Q: The target is a bacterial type II toxin-antitoxin system toxin of the PemK/MazF family.

Target sequence: MHSGEIVLVDLVQSDGKTKRRPALLLRQMPPFNDWLLCGVSTQLHQEVAGFDIPLSSGQAYFKETGLLKDSIIRLGFLAVLPSRQIIGKIGTVPSEVISLALERLSLHLKP

Starting minibinder: DDEDELEDLISLLPRVLFLNVTNTGKVVKEIKKRASKSKKLRKELRKRVKEYIEIFKEFGIATKKHKKALKELVKFFN

Modelled complex:
Amino acid sequence: MHSGEIVLVDLVQSDGKTKRRPALLLRQMPPFNDWLLCGVSTQLHQEVAGFDIPLSSGQAYFKETGLLKDSIIRLGFLAVLPSRQIIGKIGTVPSEVISLALERLSLHLKP
Amino acid sequence: DDEDELEDLISLLPRVLFLNVTNTGKVVKEIKKRASKSKKLRKELRKRVKEYIEIFKEFGIATKKHKKALKELVKFFN
């Protein structure tokens, strides 16, 4: 498992219910190397412009994502989960997308 | 007892459904063999496979690598 993999996981939504969905692996967290990850959604109207990252079928890397529908990487939809809770790998994004995600998250978290 | 067997069989499904797994054909045969022992197990596994298919459709998850294995399981459980 590496940063930039799109995986299937169970995530707790804002309504408190758990839903199985795709997520992007961002970075392992100390001390146990659990995965910081964010949800991927096909609800394009939920995109926060300038924060969330679109995954568009027109992008050269799109077929490597393992997704067939335009989607968004929802950077505000975060969880930290152990590797054993990751169900399976769907695809990948390039390192530039991971760098952008981490940059945007870092800027958002810094008051 | 069927609950323990069901949980074991459910744990094998990711091995046939996702990109990061090997020996897909062997695992499909194992699932079919063990599920054939009980109509209850077959019925519950059919339900779980259908749930994965619905998730794959909802989110547009490509199954190209494992398409043959997925079709074989769907056909077996019908």

A: All structures and binding outcomes here are computed predictions, and none comes from an assay.

Q: Would the binder's L19Y/N20P/I55V variant be a stronger or a weaker candidate?

A: Much weaker, it seems. In the starting design, our first reference, strand residues L19 and N20 hydrogen-bond to the backbone of target K89, while I55 in helix 3 packs against target R20. The variant has no reliable placement on the target. Proline lacks a backbone NH and may disrupt the strand, though no substitution is isolated.

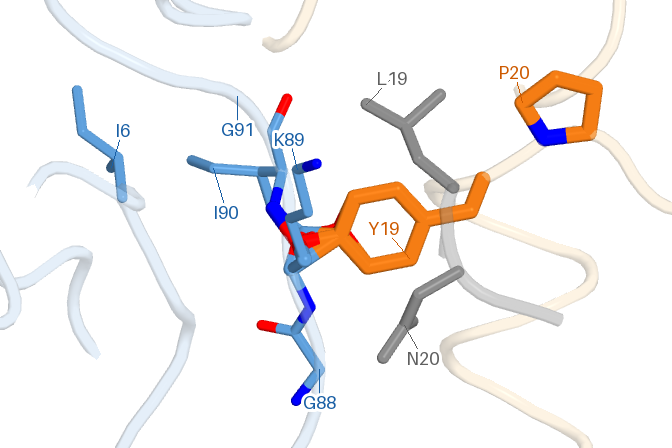
L19Y and N20P near target G88, K89 and I90, with old side chains gray, new ones orange and target residues blue. These views use one predicted model apiece and draw its polar contacts as dashes; the description keeps to bonds found in a majority of the models.

Q: State whether L45M is favourable or unfavourable for binding.

A: Strongly unfavourable, by prediction. L45, in helix 3, has no lasting contact with the target, yet methionine there leaves the binding mode uncertain. The contacts don't explain this.

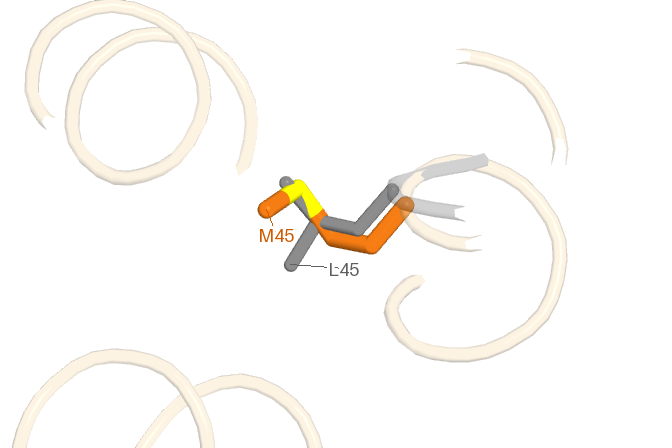
L45M overlaid on the earlier pose, with no target residue near enough to draw.

Q: What is the expected binding outcome of L19R?

A: Probably improved binding, and this becomes the reference. Leucine has a backbone hydrogen bond to target K89 and rests against I90; arginine only grazes target K63, G66, K89 and I90. The gain has no clear source in these contacts, but that hydrogen bond appears dispensable.

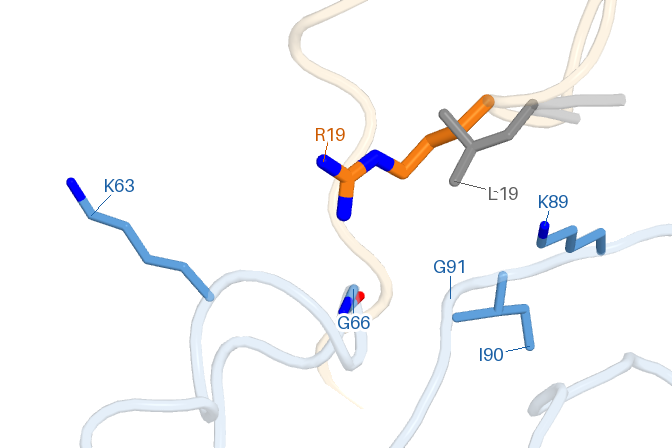
L19R beside target K63, G66, K89 and I90.

Q: Tell me plainly whether K57R helps or harms binding.

A: Neither, in the predictions, so K57 stays. Both residues hydrogen-bond to target K69 through their backbone in helix 3, which plausibly makes one long, positive side chain as good as the other.

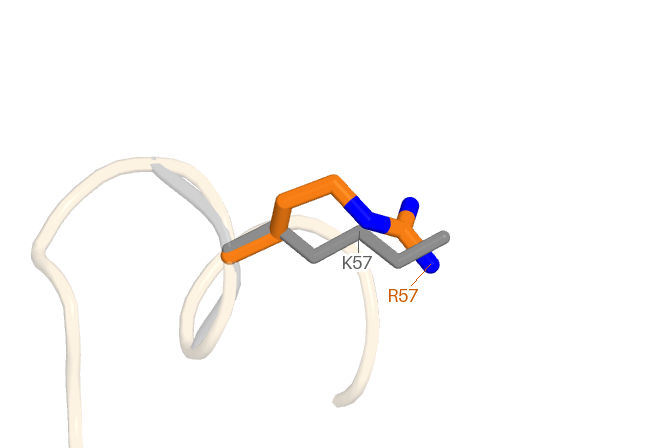
K57R, with no target residue close enough to be shown.

Q: Assess whether F18D/N20E/I55F/A62M damages binding.

A: It does; predicted binding suffers badly, and no convincing complex emerges. In the reference, F18 of helix 1 covers target L8 and I87 through I90, N20 leans on K89, I55 on R20, and loop residue A62 on G66 and L68. Putting aspartate on F18's largely hydrophobic patch is a likely cost, but the others may contribute.

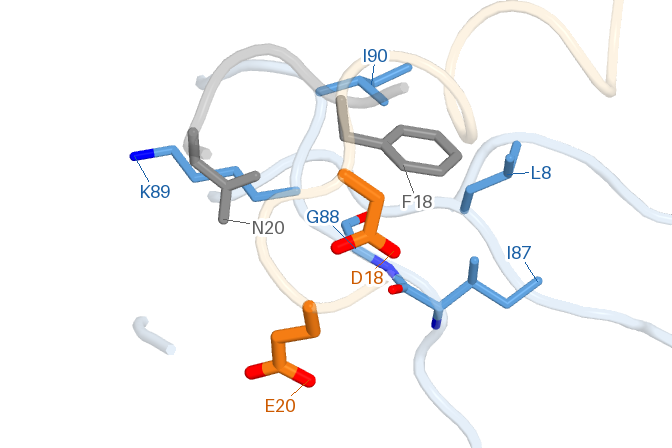
F18D and N20E near target L8, I87, G88, K89 and I90.

Q: Does E58D make the binder bind better?

A: No, it is predicted to bind far worse. E58, in helix 3, forms a salt bridge with target K19 and a backbone hydrogen bond to K69. With aspartate, the binder finds no dependable position. The charge is unchanged, so the missing methylene probably matters for reaching K19.

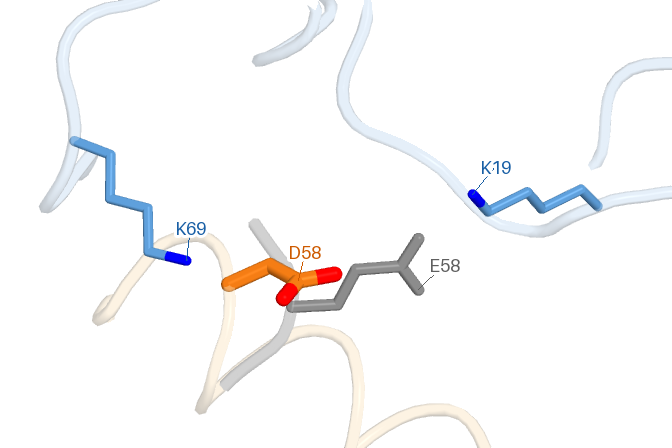
E58D with target K19 and K69.

Q: Would F59Q make a stronger or a weaker candidate?

A: Far weaker, it seems. At the end of helix 3, F59 lies against target K19, R21 and P22, whereas the glutamine variant has no well-defined binding mode. Proline and the aliphatic stems of lysine and arginine suit a broad ring, which a polar amide presumably cannot replace.

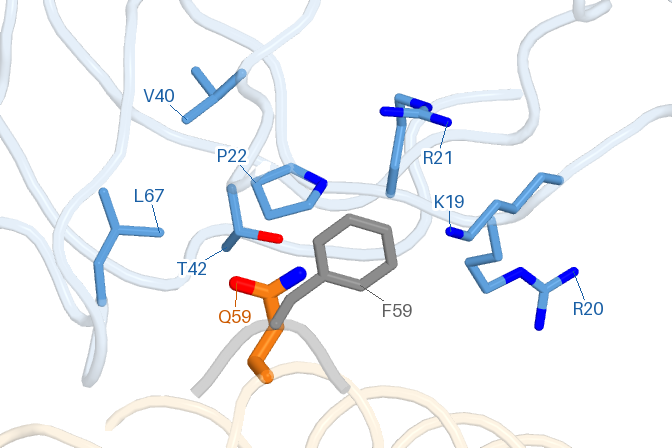
F59Q among target K19, R20, R21, P22 and V40.

Q: Is F18Q/R19F/G60H favourable or unfavourable?

A: Very unfavourable, as modelled, with no trustworthy placement. The design removes the F18 ring from target L8 and I87, replaces the lightly engaged R19, and enlarges G60, whose loop backbone hydrogen-bonds to that of target L68. Lost hydrophobic packing or a crowded loop could each be responsible.

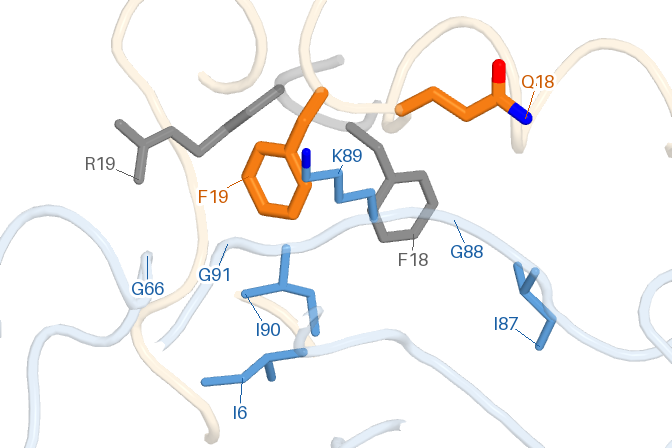
F18Q and R19F overlaid on the earlier pose, near target G66, I87, K89 and I90.

Q: What outcome is expected for L45M/R48E/I53V?

A: Probably improved binding, and all three substitutions enter the reference. R48, near the like-charged target R20 in the starting design, has no consistent contact by now; E48 forms a salt bridge with R20. Binder Y52 also trades its hydrogen bond to R20 for packing against it. Positions 45 and 53, in the same helix, stay off the target. Charge pairing is the natural explanation, though it isn't isolated, and L45M is tolerated here despite faring badly alone.

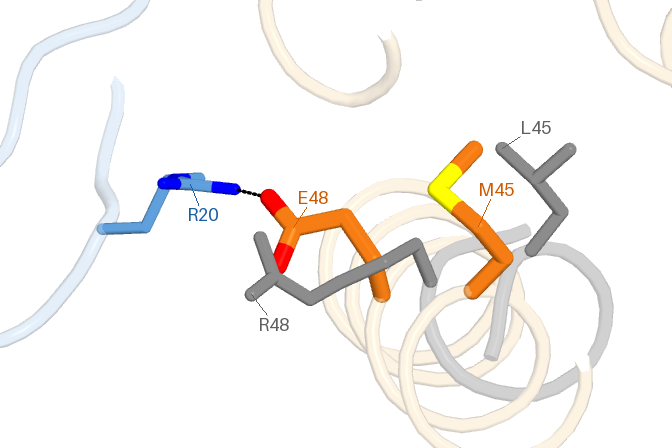
R48E and L45M, with target R20.

Q: Plainly, does Y52Q help or harm?

A: It harms predicted binding greatly. Y52 reaches from helix 3 to target L8, R20 and I87, and with glutamine the complex is no longer well defined. A smaller, polar side chain probably cannot cover that mostly nonpolar surface.

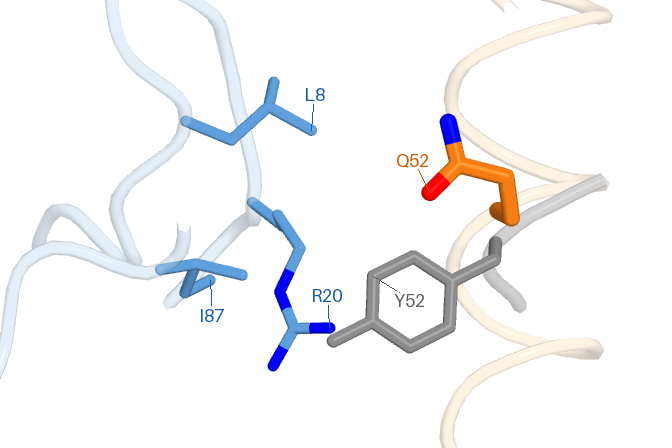
Y52Q facing target L8, R20 and I87.

Q: Does E48Y/Y52F/G60A/A62E damage binding?

A: It does; modelled binding falls sharply, without a credible placement. The design gives up the carboxylate that pairs with target R20, removes the Y52 hydroxyl, and adds bulk where the binder's loop meets target G66 and L68. With all this together, we can't tell whether phenylalanine alone would serve at 52.

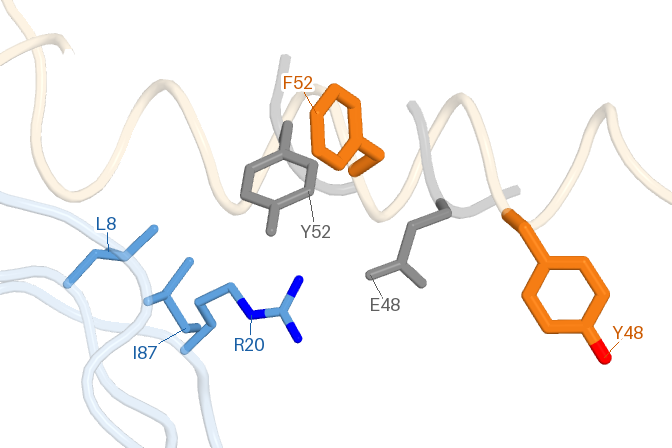
Y52F and E48Y overlaid on the earlier pose, near target L8, R20 and I87.

Q: Does V21L/T22S/I55V/A62D make it bind better?

A: Yes, predicted binding goes up, and this is the new reference. Positions 21 and 22, in the binder's strand and the following loop, have no persistent target contact before or after. V55 packs on target R20 as isoleucine does, and D62 keeps alanine's backbone hydrogen bond to G66 and its packing on G66 and L68. Binder E51 now sits near target D10, a like charge, so the contacts don't account for the gain.

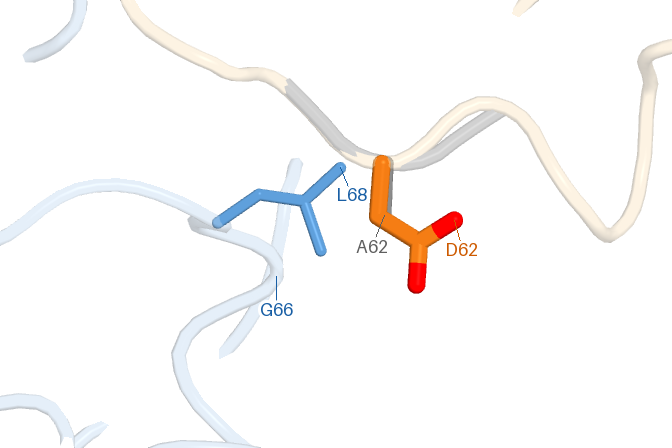
A62D beside target G66 and L68.

Q: Is the D62I variant a stronger or a weaker candidate?

A: Much weaker, it seems. Isoleucine merely brushes target G66, losing the backbone hydrogen bond and the L68 packing. The interface also shifts: binder E58 exchanges its hydrogen bond to target K69 for one to T42, F59 leaves K19 for V40, and Y52 comes off R20. Since alanine and aspartate both fit, a bulky, beta-branched residue may distort this loop.

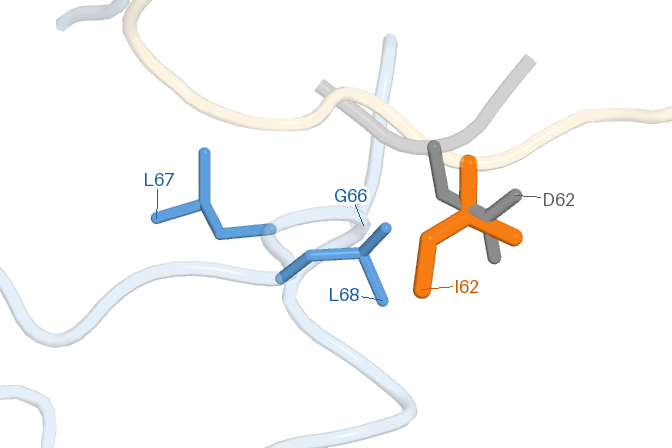
D62I next to target G66, L67 and L68.

Q: State whether Y52M is favourable or unfavourable.

A: Unfavourable, in the predictions. Methionine makes only glancing contact with target L8 and R20 and misses I87, all of which tyrosine packs against. Together with Y52Q, this suggests that the site needs the ring's breadth as well as nonpolar character.

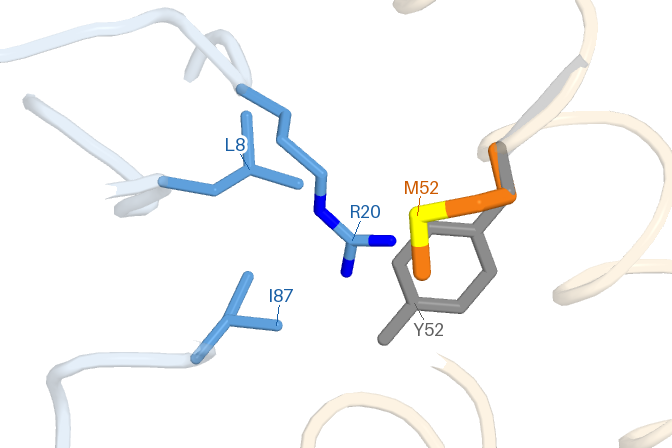
Y52M near target L8, R20 and I87.

Q: What is the expected outcome of P14F/V55I/F56Y?

A: Probably greatly diminished binding. In helix 1, P14 touches target I87, while F14 spreads over L8, I87, G88 and I90. I55 adds target L8 to its R20 contact, and Y56 loses phenylalanine's faint touch on L8. However, binder F18 moves from I87 and G88 to I90, and Y52 loses I87. The new bulk may displace better-fitting rings.

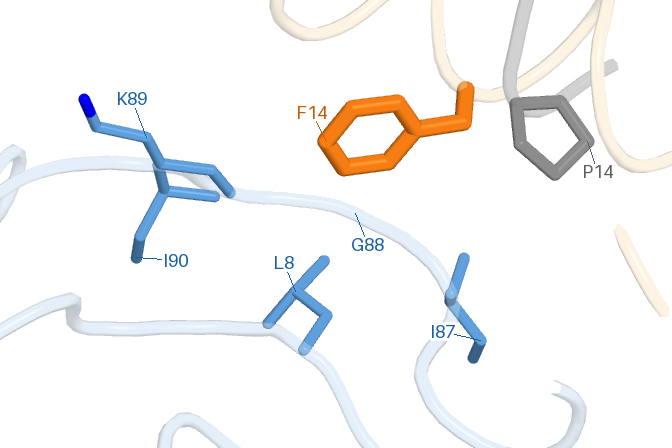
P14F against target L8, I87, G88 and I90.

Q: Does P14M/Y52W/F56L/D62Q help or harm?

A: It harms binding considerably, as computed. M14 contacts target G88 instead of I87, W52 keeps L8 and I87 but loses R20, and L56 no longer grazes L8. Q62 preserves aspartate's contacts. Binder F18 again slides from I87 and G88 to I90, hinting that larger residues at 14 push it aside, though neither design isolates that.

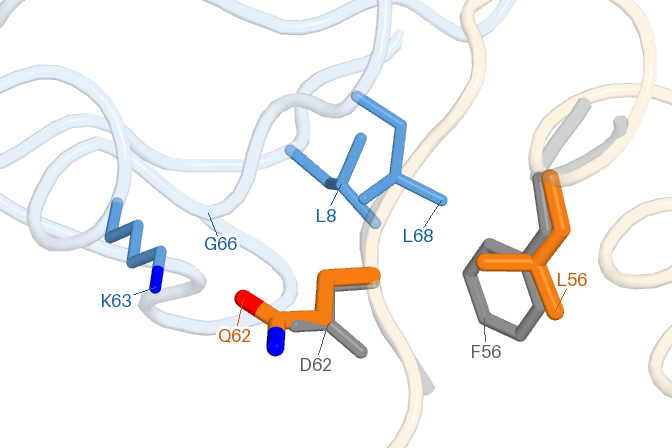
D62Q and F56L with target L8, K63, G66 and L68.

Q: Which design is best overall?

A: The one carrying L19R/V21L/T22S/L45M/R48E/I53V/I55V/A62D. It is predicted to bind far better than the starting design, with a confidently modelled interface.

Final sequence: DDEDELEDLISLLPRVLFRNLSNTGKVVKEIKKRASKSKKLRKEMRKEVKEYVEVFKEFGIDTKKHKKALKELVKFFN

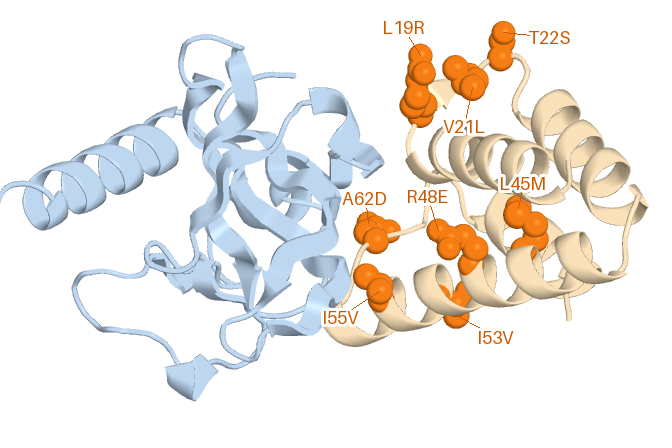
The final complex, with the target pale blue, the binder pale orange and side chains that differ from the start as orange spheres.

Q: What does this target want from a binder?

A: The predictions favour aromatic rings on its strand surface: binder Y52 over target L8, R20 and I87, and F59 against K19, R21 and P22. F18 on target L8, I87 and G88 also looks important, with a compact P14 beside it, although both are changed only in combinations. Target K19 is best met by a full-length glutamate at binder 58, and R20 appears to suit glutamate at 48 and valine or isoleucine at 55.

The binder's loop is favoured when it keeps backbone hydrogen bonds from G60 to target L68 and from a small residue at 62, alanine or aspartate, to G66, with I61 resting on target I90. Position 57 accepts lysine or arginine, and arginine is preferred to leucine at 19.

The predictions argue against replacing the rings with polar or flexible side chains, shortening E58, placing isoleucine at 62, and adding bulk that gains contacts while shifting the existing ones.